# Side-chain replacements in a nanobody modelled against a Microbacterium SprT-like protein

The target was a SprT-like family protein from Microbacterium, possibly a single domain of it. The modelled site combined a strand and loops near the N-terminus with a helical stretch near the C-terminus. The binder was a 120-residue nanobody, numbered sequentially rather than by an antibody convention. All structures and changes in binding described here were computed, not measured.

Target sequence: MSDADYDFPRDEVVWEAGFAKERQYAIEHGVDVYVFESIDALHRATGITTISAQSRAFPQPTANGVGAIILLAQPVTLSAIVHEVTHVGLFWARRTARRKQRAYGWLADHPEQIAELIGNLSAVIWHSLPEEIARE

Starting nanobody: QVQLQESGGGLVQPGGSLRLSCTASESISSFAFMGWYRQISGKERELVARIFSRTGYQDYSDSVKGRFTITRDNTKNTVYLQMNSLKRGDTAVYYCNALKKELRSPLEIWGQGTQVTVSS

Predicted structure:
């Protein structure tokens, strides 16, 4: 297990939540979500000044079953959530294809599973946000 | 420490109805969502229904859409699952589940479960 992907200051995180796996929606691992006070706070925490959000998918889930983290900044939009969830879903789909030793693109063979993952994980994150963080 | 207490499980005939209740030990407005999972013998837990506090969005699994309804009563700190048109495949232990809104250490909370058996 590597915690290097959790290596960021949390001083300016204003909200966080863990979302458990939901295999009925092809969400095979947990996802931790962190919302920073502002885009500037996100830049300070990551050292990357060209992003407005970030996802970090792990090659192996943590001991607690977390397979990715998503870093967001206020104001959080549904578009930002969907964008980051898509990165996570595509990473997991590629890793699943390699683990099953398929020679062809697993993603092309399982589009409904990816669609279920992206739609359901994005929805649960969006609807879980507090009023003061979510921007319609 | 937050506690969730389920009730209302039991034996019912196919086509019948049952209402599950889940009462929290604190205000349910403190949760981002509350809902129900079930565990059919020999299978992993699966989502049945959940309701989100901010938006009121109701999330149902495909297997229960149109038959089950989740509602909440903030004054009683209780979430209900109305289960209609029950089928033998609905037999399971039903668990109440909640996600606390805590900003720094969110925690999923689980009840102890209540058995629902659909059998003639």
């Amino acid at each position: 297990m590597s915690d290097a992907d959790y290596d960021f200051p949390r001083d300016e995180v204003v909200w966080e939540a863990g979302f458990a796996k939901e295999r009925q929606y092809a969400i095979e691992h947990g996802v931790d979500v962190y919302v920073f006070e502002s885009i500037d706070a996100l830049h300070r925490a990551t050292g990357i000044t060209t992003i407005s959000a970030q996802s970090r998918a792990f090659p192996q889930p943590t001991a607690n079953g977390v397979g990715a983290i998503i870093l967001l900044a206020q104001p959080v939009t549904l578009s930002a959530i969907v964008h980051e969830v898509t990165h996570v879903g595509l990473f997991w789909a590629r890793r699943t294809a390699r683990r099953k030793q398929r020679a062809y693109g697993w993603l092309a063979d399982h589009p409904e599973q990816i669609a279920e993952l992206i739609g359901n994980l994005s929805a649960v994150i969006w609807h879980s946000l507090p009023e003061e963080i979510a921007r319609e | 420490q937050v506690q969730l207490q389920e009730s209302g499980g039991g034996l019912v005939q196919p086509g019948g109805s049952l209402r599950l209740s889940c009462t929290a030990s604190e205000s349910i407005s403190s949760f981002a969502f509350m809902g129900w999972y079930r565990q059919i013998s020999g299978k992993e837990r699966e989502l049945v229904a959940r309701i989100f506090s901010r938006t009121g969005y109701q999330d149902y699994s495909d297997s229960v859409k149109g038959r089950f309804t989740i509602t909440r009563d903030n004054t009683k700190n209780t979430v209900y699952l109305q289960m209609n048109s029950l089928k033998r495949g609905d037999t399971a232990v039903y668990y109440c589940n909640a996600l606390k809104k805590e900003l720094r250490s969110p925690l999923e909370i689980w009840g102890q479960g209540t058995q629902v058996t659909v059998s003639s």

In the starting model, CDR2 lay against the target's helix around H127, CDR3 ran beside the target's strand around E16, and framework residues met the target's E22–Y25 loop. Each variant was built on, and compared with, the best design so far, termed the incumbent.

## CDR2 and the target helix

The binder was modified through R54->M in CDR2, and its predicted affinity fell sharply. The arginine had hydrogen-bonded to the backbone of target W126 and L129, packed against P130 and E131, and formed a salt bridge with E136. Methionine retains a long, flexible chain but lacks the charge and hydrogen-bond donors, which probably explains why the variant could not be placed reliably.

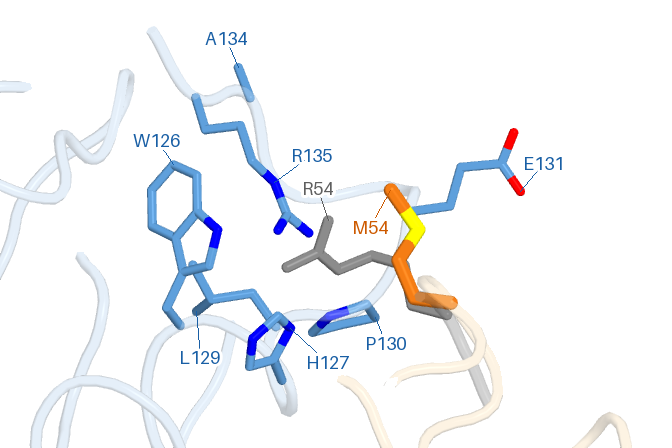
R54->M near target W126, L129 and E131, with the old side chain gray, the new one orange and target residues blue. Dashes in these pictures mark polar contacts in a single prediction; the text goes by what most predictions agree on, which may be fewer bonds.

The Y57->Q variant was predicted to bind about as well as the incumbent, which was retained. Glutamine rested against target H127 as tyrosine had, so this CDR2 contact apparently did not require a ring. Binder R54 and L99 picked up packing against target L129 and F19, respectively, without evident benefit.

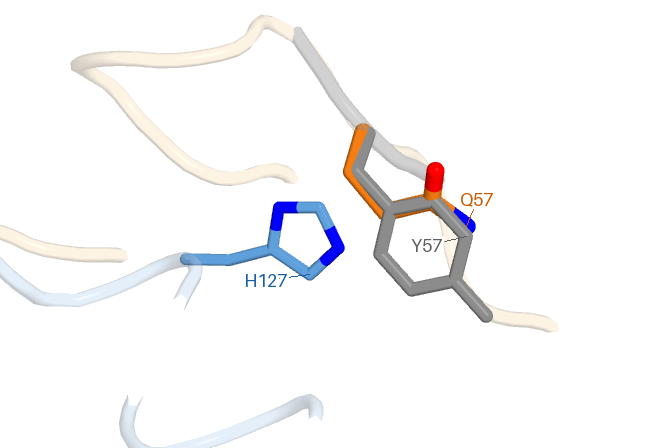
Y57->Q beside target H127.

With R54->W, the binder fell far behind the incumbent in predicted binding, and no dependable complex emerged. Tryptophan offers a broad surface and one donor, but that seemed a poor substitute for a charged group able to reach several backbone carbonyls at the end of the target helix.

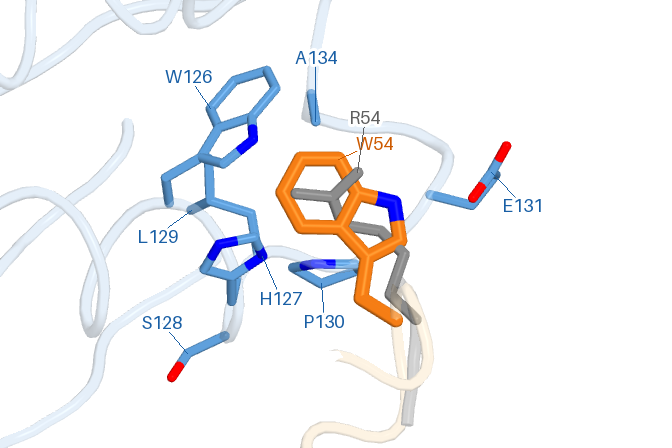
R54->W overlaid on the earlier design's pose, near target W126, L129 and E131.

## The CDR loops across the strand and helix

Put simply, F33->Y/P106->A tightened predicted binding, and this variant became the incumbent. In CDR3, P106 had packed against target E16 and A17; alanine kept the A17 contact and added a main-chain hydrogen bond with E16. Proline has no backbone NH, so replacing it plausibly allowed better pairing with the target strand. In CDR1, F33 had grazed target V124 and S128, and tyrosine grazed only S128. Binder R54 also lost its packing on target P130. Neither replacement was tested alone, so the gain could not be assigned to either.

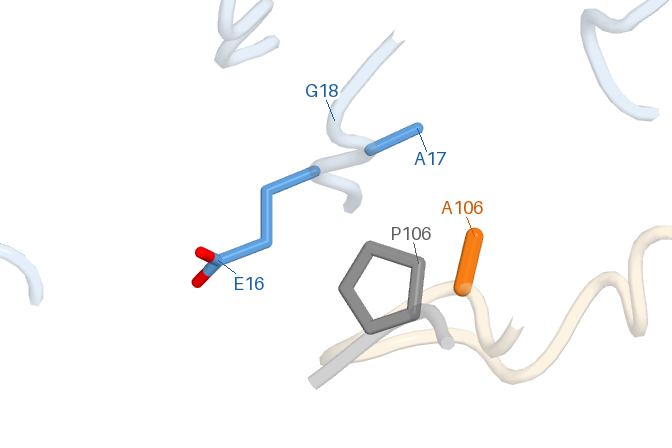
P106->A beside target E16, A17 and G18.

After D59->Y in CDR2, modelled affinity dropped steeply and the binder's placement became uncertain. The aspartate had only brushed target Y25, so lost contacts explained little. The larger ring may have been hard to accommodate.

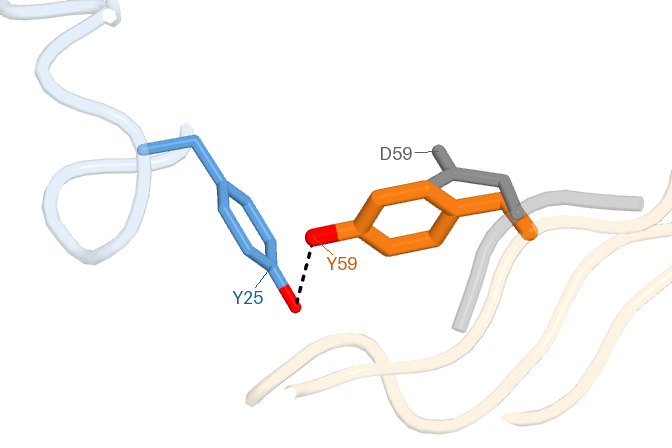
D59->Y beside target Y25.

The F52->V variant was a much weaker predicted binder than the incumbent. This CDR2 phenylalanine had packed against target V124 and H127, whereas valine reached only H127. Binder R54 lost its hold on target W126 and E131, and binder T55 lost its hydrogen bond to H127. New contacts from binder E44, D59 and K101 to target K21, Y25 and S128, respectively, did not compensate. The ring appeared to help seat the surrounding loop.

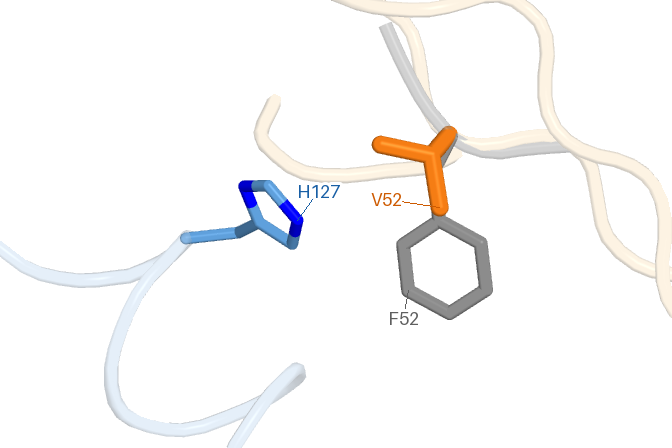
F52->V beside target H127, with the old binder overlaid on the new pose.

The pair A32->T/F52->T greatly underperformed the incumbent in the prediction and gave no reliable pose. Binder A32, in CDR1, had sat against target S128, where a branched side chain might crowd. Threonine at 52 removed the ring from the helix, as valine had, although the two effects were not separated.

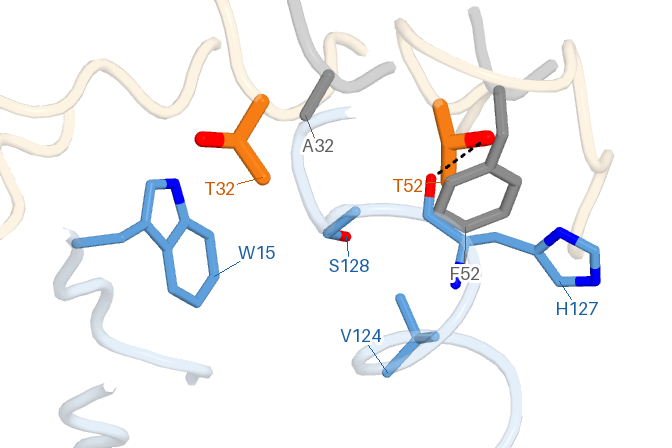
A32->T/F52->T near target W15, V124, H127 and S128.

The replacement K101->N in CDR3 strengthened predicted binding and was carried forward in a new incumbent. Lysine had made no consistent contact, whereas asparagine hydrogen-bonded to target W15. A short amide may be easier to hold in position than a long, mobile amine. Binder D59 also gained packing and a hydrogen bond with target Y25.

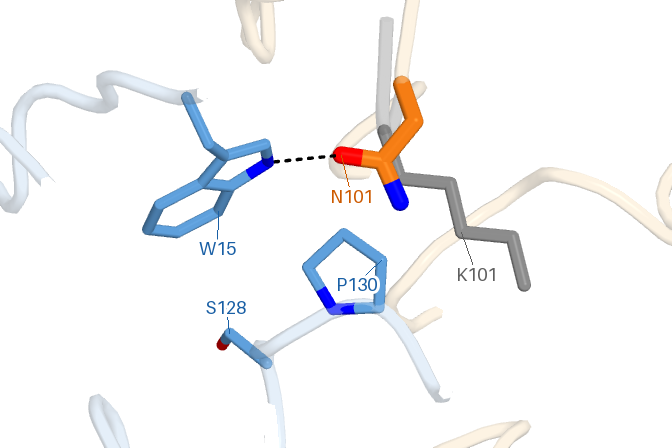
K101->N near target W15, S128 and P130.

With F52->G/S105->P, computed affinity declined severely, leaving no trustworthy model of the complex. Glycine removed the side chain that packed against target H127. Binder S105 had only skimmed target E16, but proline could have distorted CDR3 beside the strand. Either replacement might have been responsible.

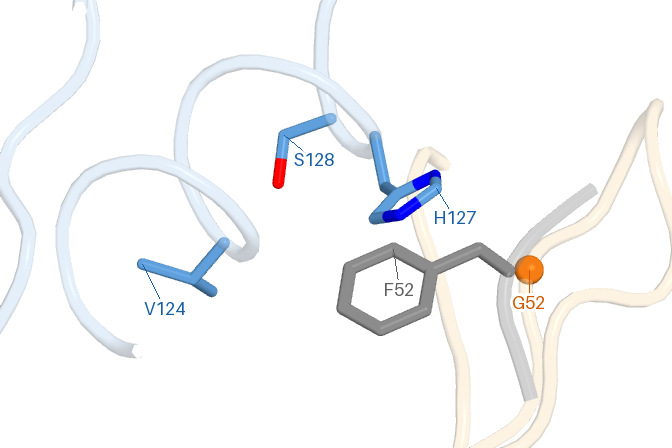
F52->G overlaid on the earlier design's pose, near target V124, H127 and S128.

The F52->Q/N101->Y variant was predicted to be a far poorer binder than the incumbent, and its position was unresolved. It exchanged both the ring against target H127 and the amide that bonded to target W15, so the loss could not be traced to one site.

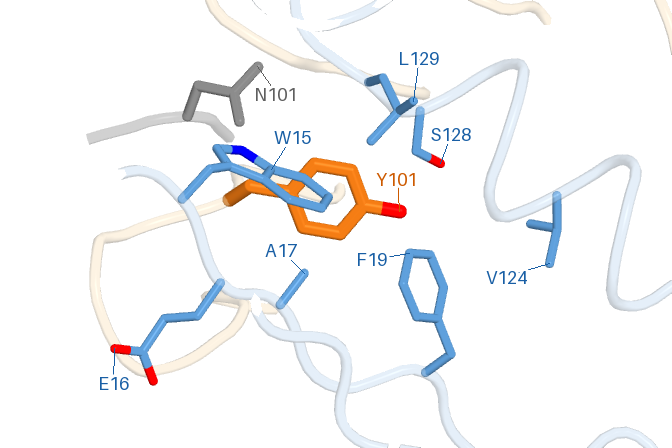
N101->Y overlaid on the earlier design's pose, near target W15, F19 and S128.

## The target's N-terminal loops

In the model, D59->R ranked far below the incumbent. Aspartate had packed against and hydrogen-bonded to target Y25. Arginine kept the packing and traded that bond for a salt bridge with target E22 and a hydrogen bond to N120, while binder N101 gained contacts with target W15 and S128. These additions did not explain the decline. Together with the tyrosine result, it suggested that position 59 suited a small or acidic residue.

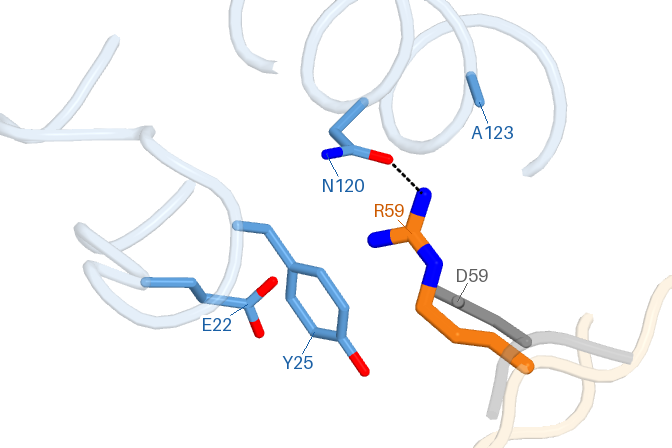
D59->R near target E22, Y25 and N120.

Introducing R104->F in CDR3 loosened predicted binding. Arginine had hydrogen-bonded to the backbone of target R10 and V13, which phenylalanine's side chain cannot do. The ring instead packed against target V14, and the main-chain bond with E16 survived, though binder D59 no longer packed on target Y25. Hydrophobic contact seemed an incomplete substitute for the polar bonds.

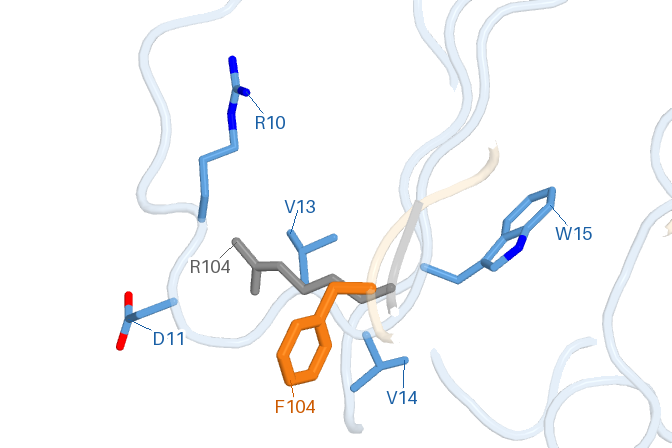
R104->F near target R10, V13 and V14.

## The aromatic and polar contacts along the helix

When the binder was altered through F52->Y/R54->F, its expected affinity fell drastically and no pose was well supported. In the incumbent, F52 lay against target H127, while R54 bonded to the backbone of target W126 and L129 and packed against W126, E131 and A134. Phenylalanine could not supply those bonds, making position 54 the likelier cause.

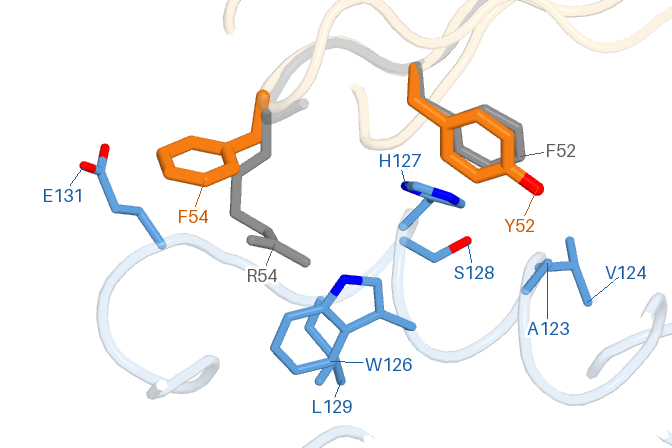
F52->Y/R54->F overlaid on the earlier design's pose, near target W126, H127, L129 and E131.

The single F52->Y variant was about as good a predicted binder as the incumbent and was not adopted. Tyrosine preserved the packing against target H127 and extended it to S128. Binder Y37 and S105 gained packing on target E22 and E16, respectively, while binder R50 lost its salt bridge with E22. This tolerance of the hydroxyl further implicated R54->F in the preceding result.

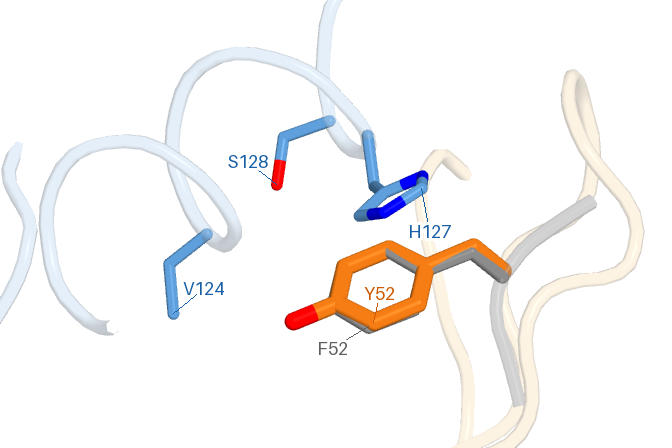
F52->Y near target V124, H127 and S128.

The Y33->V replacement trailed the incumbent by a wide margin in computed binding. Tyrosine had made only glancing contact with target S128 and valine made no persistent contact, while binder D59 lost its packing on target Y25. Such small changes hardly accounted for the effect; the ring may have supported the binder's own loops.

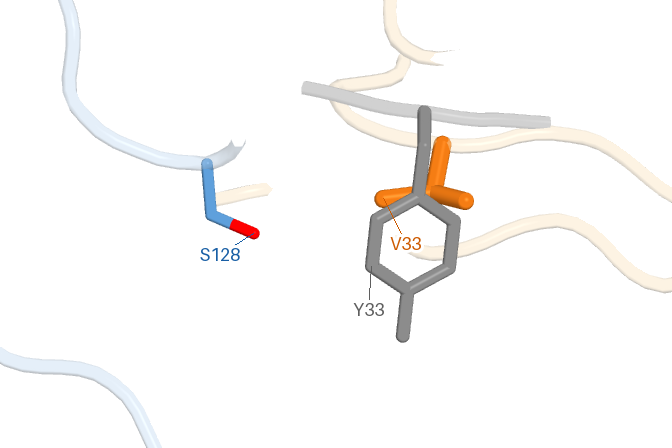
Y33->V near target S128.

With F52->R, the binder was predicted to hold the target far less tightly, and its pose became unreliable. A flexible, charged side chain apparently could not reproduce the fit of a six-membered ring against target H127.

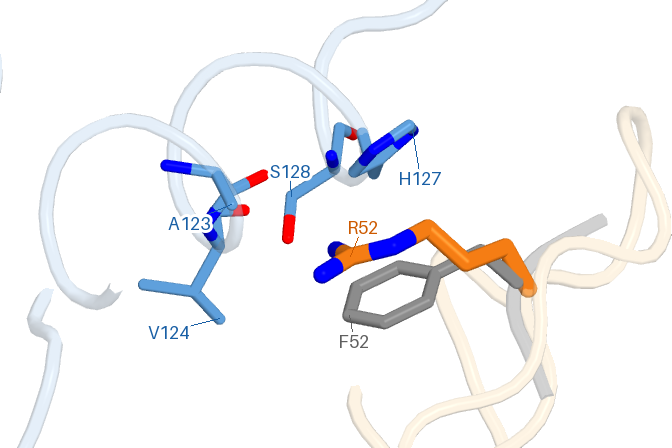
F52->R overlaid on the earlier design's pose, near target V124, H127 and S128.

## CDR3 and the target strand

Through R104->W, predicted affinity fell substantially. The bonds to the backbone of target R10 and V13 disappeared, as did the main-chain bond with E16, leaving tryptophan only loosely near V13, W15 and E16. Its bulk may have disturbed the strand pairing that phenylalanine had preserved.

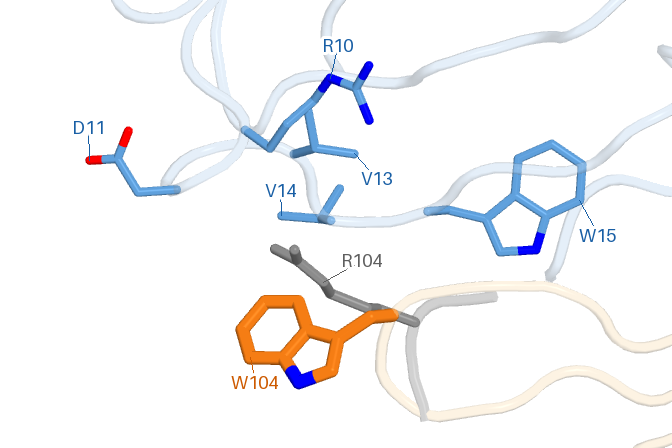
R104->W near target R10, V13 and W15.

The L99->Y variant was a weaker binder than the incumbent in the prediction. This CDR3 leucine had lightly touched target F19 and S128, whereas tyrosine hydrogen-bonded to the backbone of G18. Binder N101 exchanged its hydrogen bond to target W15 for packing, R104 lost its main-chain bond with target E16, and D59 lost its packing on target Y25. The new bond seemed to come at the expense of the loop's existing alignment.

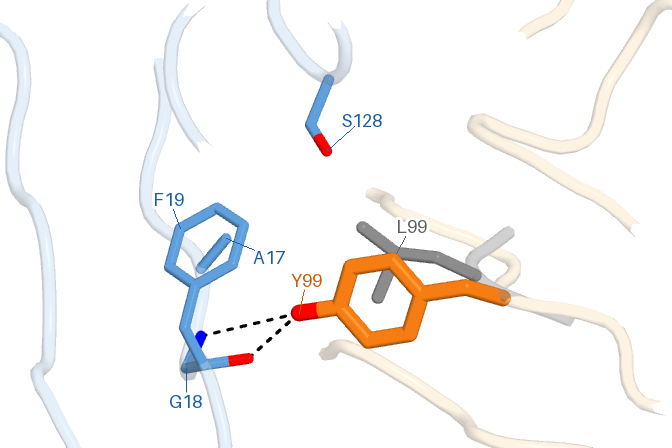
L99->Y near target G18, F19 and S128.

## Requirements of the interface

The best design carried F33->Y/K101->N/P106->A. It was predicted to bind far better than the starting nanobody, with a confidently modelled interface.

Final nanobody: QVQLQESGGGLVQPGGSLRLSCTASESISSFAYMGWYRQISGKERELVARIFSRTGYQDYSDSVKGRFTITRDNTKNTVYLQMNSLKRGDTAVYYCNALKNELRSALEIWGQGTQVTVSS

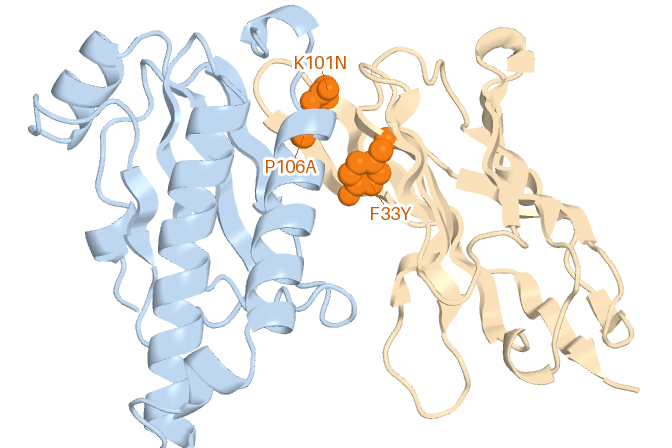
The final complex, with the target pale blue, the binder pale orange and side chains differing from the start as orange spheres.

At the target helix, the predictions favored phenylalanine or tyrosine at binder position 52 against H127, and arginine at 54 to bond with the backbone of W126 and L129. Position 57 accepted either tyrosine or glutamine. Along the target strand, they favored asparagine at binder position 101 for W15, arginine at 104 for the backbone of R10 and V13, and main-chain pairing with E16. Alanine at 106 took part in that pairing, although its benefit was seen only together with tyrosine at 33. At the target's E22–Y25 loop, they favored aspartate at binder position 59, alongside the framework contacts of Y37, E44 and L47 and the salt bridge from R50 in CDR2, none of which was varied.

The predictions argued against exchanging the arginines at 54 or 104 for hydrophobic residues, removing the rings at 33 or 52, or enlarging the side chains at 59 or 99, even where a replacement offered a new contact.